# Varying a minibinder against an ASCH domain-containing protein

The surface this minibinder covers on its target, an ASCH domain-containing protein, is mostly strands and loops. Leucines, a valine and a tyrosine offer nonpolar patches, with positively charged arginines around them.

Target sequence: MHLLNFQSRFEQLIISGRKPHTIRAKRVDGRDPQPGDVLRLYVGLRSSRARIISQEVCEYVSDIQFLPPLADRVPQVFIGDRLLDESQVEALAYADGFQGWREMVDFIADQYGLPFTGNLIGWIHAPSYVRTQ

Starting binder, 71 residues: MKKYLQVYDEYDVYEADSVEELKEIVREENVEEIAADVIEIIDKIEEEGGKFPKPKNAKIRNPKSKDDDFN

Backbone model:
């Protein structure tokens, strides 16, 4: 079982099924989520008003990597060893709860810094940019 | 030996002198429902014969060091 904390802005996106995954740093204890694990999704996990959003079953965990942006270009984003094209980066960003790739990259940069290597943790069927074929 | 527990998907790690002290910190730092979930995780680690080693590059969390503006 894993507890995942979310900003309140993502709650309704999770409930509606629009947000099927989250991007997280790898755990320092190595106990990252694996397919089949129970995920408990919360808002305000460290607060006195912590509340559950839903309980899910982890469907997939993929390596994800963000390289620093090159000038005014879409940044390089890898899932596994596969570099995403621009439309796939936009699809990833929208599904992850953002308006577009710029907001997603800014969020990751602010939260974790760039370059970033982490997990894409999904609890709904893997979207096309996660599947290799 | 010290016991270490990463509860959340962040780098912060609880540090205690025993598993019972880890559970006590968890009860103090979290609302009752969350604390129960974390204690279930601790109990499962113990059932599997796991240890609570210090993770590499961990930031040790003091019980009152979180930026909690909650009561």
């Amino acid at each position: 079982m894993h507890l995942l904390n979310f900003q309140s802005r993502f709650e309704q996106l999770i409930i509606s099924g629009r947000k099927p995954h989250t991007i997280r740093a790898k755990r320092v204890d190595g106990r990252d989520p694996q397919p089949g694990d129970v995920l408990r999704l919360y808002v305000g996990l460290r607060s006195s008003r912590a509340r559950i959003i839903s309980q899910e079953v982890c469907e997939y965990v993929s390596d994800i990597q963000f390289l620093p942006p090159l000038a005014d270009r879409v940044p390089q984003v890898f899932i596994g060893d596969r570099l995403l094209d621009e439309s796939q980066v936009e699809a990833l960003a929208y599904a992850d709860g953002f308006q577009g790739w710029r907001e997603m990259v800014d969020f990751i940069a602010d939260q974790y810094g760039l370059p970033f290597t982490g997990n894409l943790i999904g609890w709904i069927h893997a979207p096309s940019y996660v599947r290799t074929q | 030996m010290k016991k270490y527990l990463q509860v959340y998907d962040e780098y912060d790690v609880y540090e205690a002198d025993s598993v019972e002290e880890l559970k006590e910190i968890v009860r103090e730092e979290n609302v009752e429902e969350i604390a129960a979930d974390v204690i279930e995780i601790i109990d499962k680690i113990e059932e599997e014969g796991g240890k609570f080693p210090k993770p590499k590059n961990a930031k040790i969390r003091n019980p009152k060091s979180k930026d909690d503006d909650f009561n």

Every structure here, like every gain, loss or tie, is computed rather than measured. Each step makes one or more substitutions in the parent sequence, meaning the best design so far.

## D to E at position 9

What happens to binding if we go with D to E at position 9? Very little, by prediction. The longer loop side chain keeps the salt bridge to target R24 but stops packing against that residue and target L4. The parent sequence keeps D9.

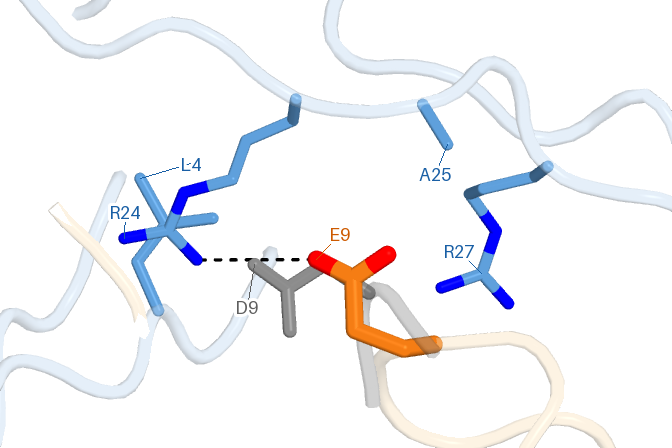
D to E at position 9 near target L4, R24, A25 and R27, with the old side chain gray, the new one orange and target residues blue. In every panel, a dashed line is a polar contact in that particular model; the text follows the consensus of the predictions, so the two can differ.

## K to G at position 56, A to S at position 58

If you tried these two loop substitutions, what would you anticipate? Essentially no change is predicted. Position 56 grazes target V28 either way, while S58 gives up alanine's packing there, apparently at little cost. Neither is kept.

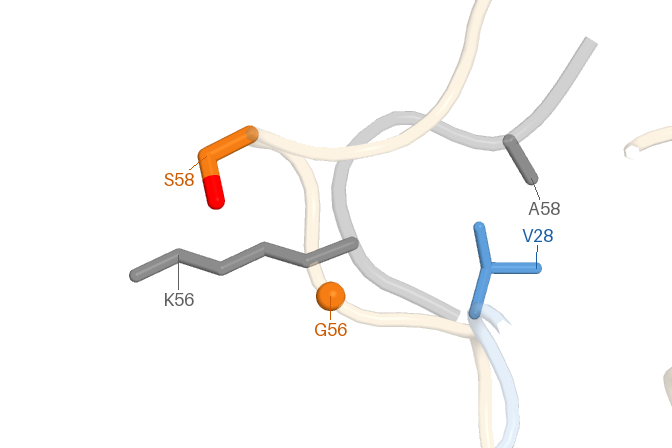
K to G at position 56 and A to S at position 58, with target V28.

## N to F at position 30, P to T at position 63

Would this double loop variant be a stronger or weaker candidate? Stronger, the prediction says. N30 only brushes target L45, whereas F30 rests against target L45 and R46. Position 63 has no lasting contact before or after, and binder D37 loses its packing on target L3.

An aromatic ring suits both leucine and the hydrocarbon stem of arginine, making F30 a plausible contributor, though the pair does not isolate it. Both substitutions enter the parent sequence.

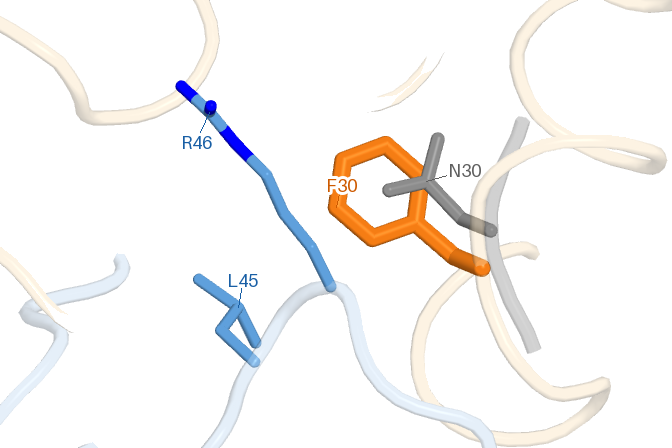
N to F at position 30, with target L45 and R46.

## Y to F at position 8

How does Y to F at position 8 affect affinity? There is no discernible computed effect. Without its hydroxyl, this loop ring still meets target N5, L45 and R46. It leaves target L3, which binder D37 picks up. The hydroxyl seems dispensable, but the parent sequence stays as it is.

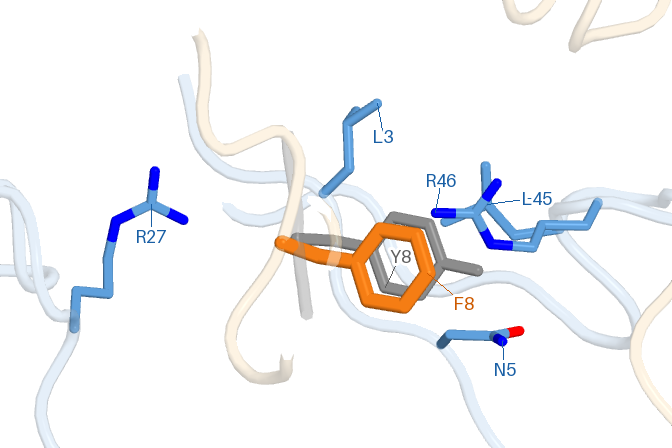
Y to F at position 8, with target L3, N5, R27, L45 and R46.

## I to E at position 45

What happens with I to E at position 45, in the binder's second helix? Predicted binding gets weaker. Both side chains lie against target R31, and glutamate adds a salt bridge. That pairing may not repay the cost of taking water away from the charges. I45 stays.

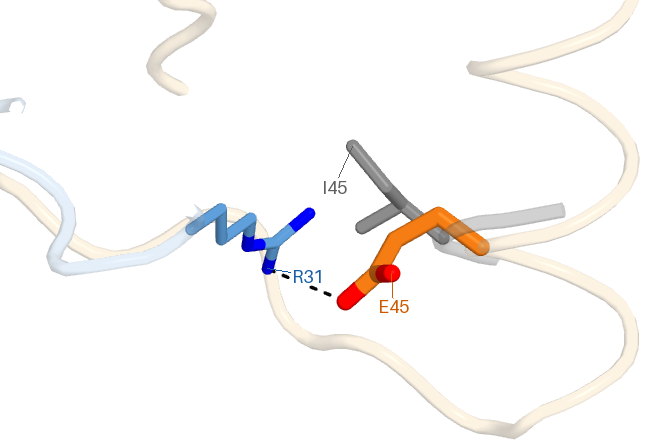
I to E at position 45, with target R31.

## D to H at position 69

What would you expect from D to H at position 69, in the third helix? Essentially the same modelled binding. Aspartate only skims target N5, Q7 and Q111, so there is probably little to lose. Histidine finds no regular partner, binder Y8 slips off target L3, and the substitution is dropped.

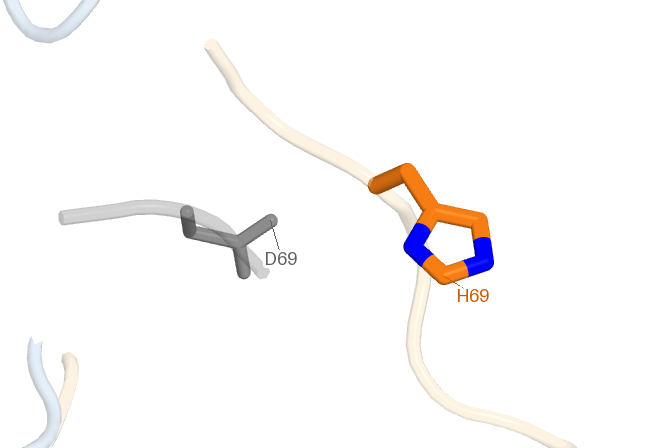
D to H at position 69, with the old binder overlaid on the new pose and no target residue close enough to draw.

## P to V at position 55, K to N at position 64

Do these loop substitutions make a stronger or weaker candidate? Neither; it is predicted to be equivalent. V55 retains proline's contact with target V28 but not with target D29, where binder P53 steps in, perhaps compensating. Position 64 still just grazes target R46. The parent sequence is unchanged.

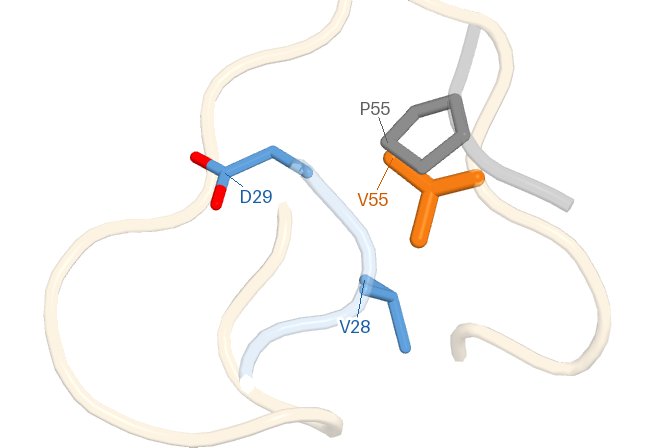
P to V at position 55, with target V28 and D29.

## K to D at position 64, D to L at position 69

What does this pair do to affinity? Nothing discernible in the prediction. L69 trades aspartate's glancing contacts for packing against target R46, while position 64 loses its faint touch on that arginine. Binder Y8 also leaves target L3. Neither substitution carries forward.

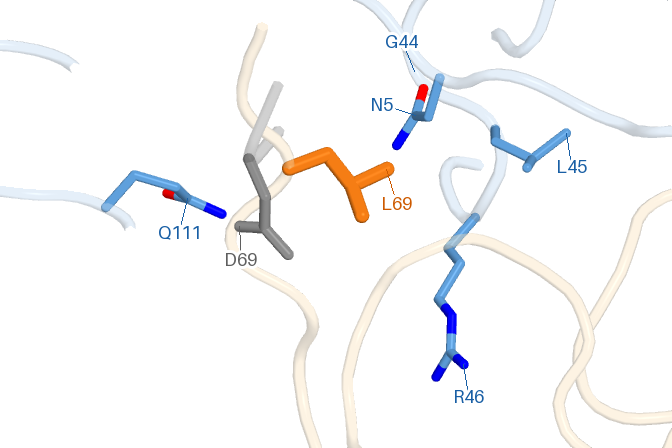
D to L at position 69, with target N5, G44, L45, R46 and Q111.

## I to V at position 34

What happens if we go with I to V at position 34, in the second helix? Predicted binding improves. Valine is one carbon smaller, yet still sits against target Y42 and L45. Nearby, binder E33 gains a salt bridge to target R40, and binder D37 regains target L3.

The smaller side chain may let the helix settle more favorably, so that its neighbors benefit. V34 joins the parent sequence.

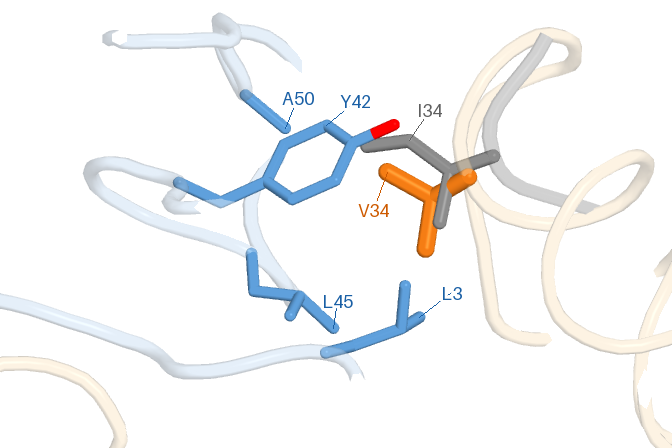
I to V at position 34, with target L3, Y42, L45 and A50.

## Y to T at position 8

If you tried Y to T at position 8, what would you anticipate? The computed result is an improvement. Tyrosine's ring lies across target N5, L45 and R46, while threonine tucks against target L3 instead. A compact side chain may fit this loop better, even though it reaches less of the target. T8 is kept.

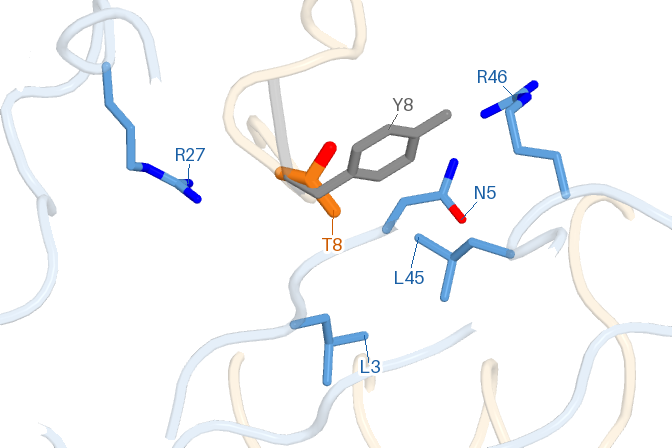
Y to T at position 8, with target L3, N5, R27, L45 and R46.

## Y to K at position 11

Is the binder stronger or weaker with Y to K at position 11? Neither, by prediction. This loop tyrosine has no consistent target contact, and lysine merely brushes target V28. Binder D67 gains packing on target R46 without evident benefit, and Y11 remains.

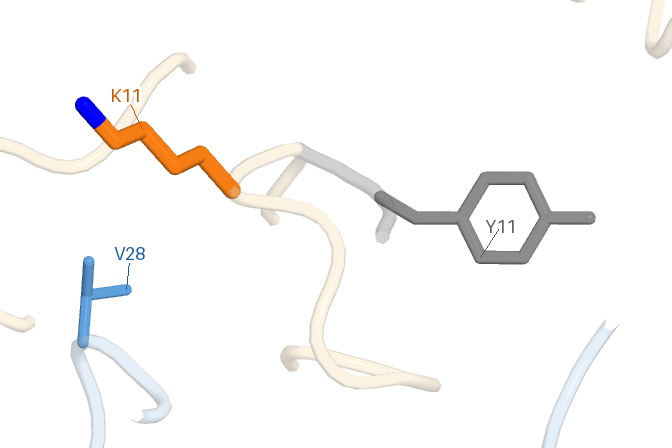
Y to K at position 11 near target V28, with the old binder overlaid on the new pose.

## T to L at position 8, Y to E at position 14

How does affinity respond to these two substitutions? It is predicted to decrease. L8 loses threonine's hold on target L3 and only skims target R27 and L45. On the binder's second strand, E14 replaces tyrosine's hydrogen bond to target R46 with a salt bridge. Either change could be responsible, and neither is kept.

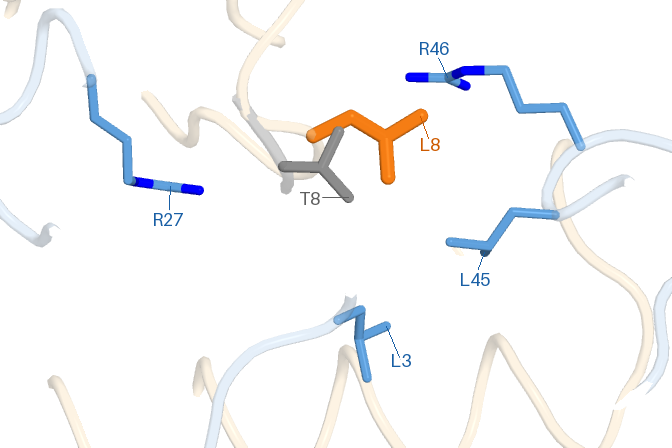
T to L at position 8, with target L3, R27, L45 and R46.

## I to Y at position 45

What happens with I to Y at position 45? Modelled binding is roughly unchanged. Tyrosine leans on target R31 as isoleucine does, suggesting that either offers suitable nonpolar surface. Binder I41 and D67 add contacts with target L3 and R46, respectively, but the parent sequence keeps I45.

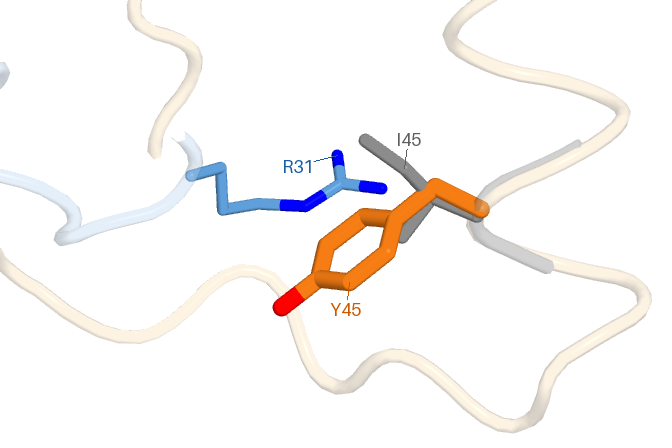
I to Y at position 45, with target R31.

## F to Y at position 30

What would you expect from F to Y at position 30? Essentially no predicted change. In the current parent sequence F30 rests on target R46, and tyrosine reaches target L45 as well. Either ring seems to serve, and F30 stays.

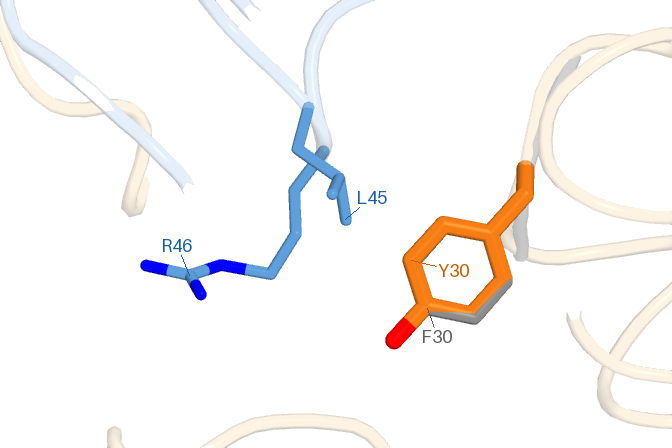
F to Y at position 30, with target L45 and R46.

## V to Y at position 31, I to Q at position 45

Would this pair give a stronger or weaker candidate? Weaker, the prediction suggests. Loop position 31 still meets target S48, and position 45 still meets target R31. Binder I41 gains target L3, but binder E33 loses its salt bridge to target R40.

Tyrosine's bulk might shift the helix, or polar glutamine might suit its site poorly, as glutamate appears to. Both are set aside.

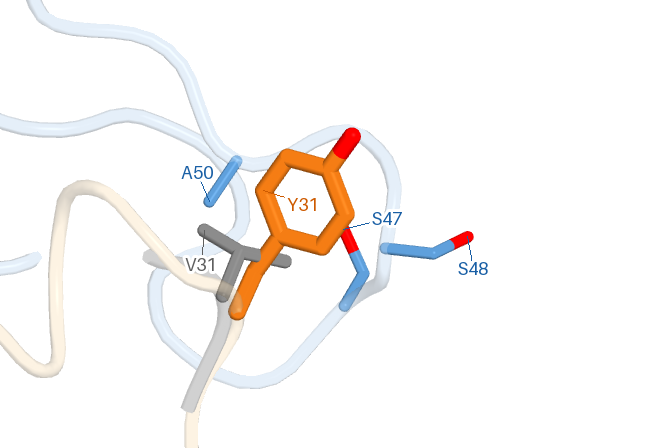
V to Y at position 31, with target S47, S48 and A50.

## Y to K at position 11, R to W at position 61

What is the effect of these loop substitutions on affinity? None stands out in the prediction. Binder R61 presses against target R46 despite their like charges, while neither W61 nor K11 holds a target contact. Losing both repulsion and packing may even out. The parent sequence stands.

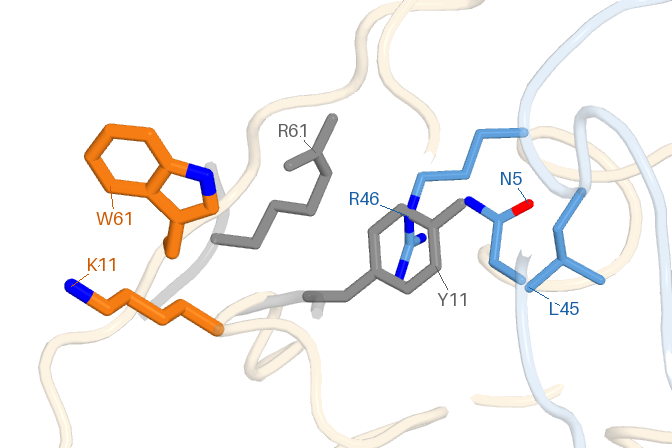
Y to K at position 11 and R to W at position 61, with target N5, L45 and R46.

## T to N at position 8, K to E at position 44

What happens if we go with this pair? Predicted binding stays about level. N8 swaps packing on target L3 for a hydrogen bond to its backbone. In the second helix, E44 bonds to the backbone of target M1, where lysine has no stable contact.

Binder E10 and I41 gain packing on target N5 and L3, respectively, while binder Q6 loses packing on target R27. These exchanges may balance, and neither substitution is adopted.

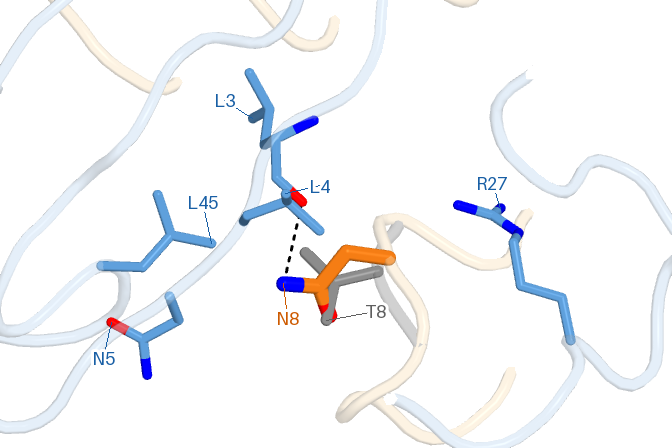
T to N at position 8, with target L3, L4, N5, R27 and L45.

## What this target wants from a binder

The best design carries N to F at position 30, P to T at position 63, I to V at position 34 and Y to T at position 8. Its predicted binding ranks far above that of the start.

Final sequence: MKKYLQVTDEYDVYEADSVEELKEIVREEFVEEVAADVIEIIDKIEEEGGKFPKPKNAKIRNTKSKDDDFN

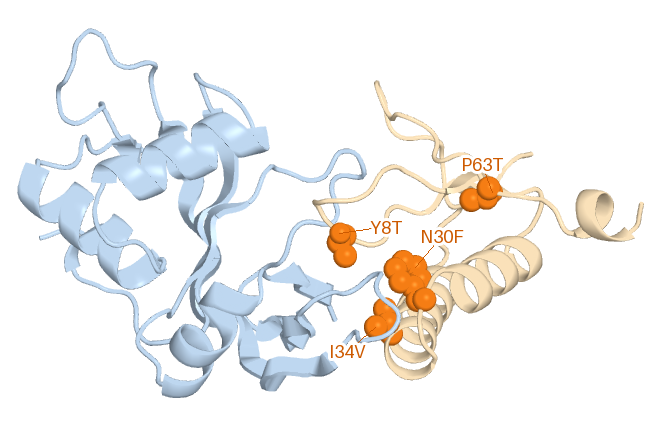
The whole final complex, with the target pale blue, the binder pale orange and side chains that differ from the start as orange spheres.

The predictions favor a binder that combines polar anchors with well-fitted nonpolar contacts. Binder Q6 hydrogen-bonds to the target loop from R27 to D29, and binder D9 pairs with target R24, where glutamate also serves. Binder E33 and D37 pair with target R40, and D37 also bonds to target Y42. Q6, E33 and D37 are never varied, so their importance is inferred from contacts alone.

Around these anchors, the favored side chains are compact at binder positions 8 and 34: threonine beside target L3, and valine against target Y42 and L45. An aromatic ring appears to suit position 30, beside target R46, and isoleucine or tyrosine suits position 45, against target R31.

The predictions argue against glutamate at binder position 45, and against the binder combinations L8 with E14 and Y31 with Q45. Even on this arginine-rich surface, a new salt bridge is no guarantee of better predicted binding.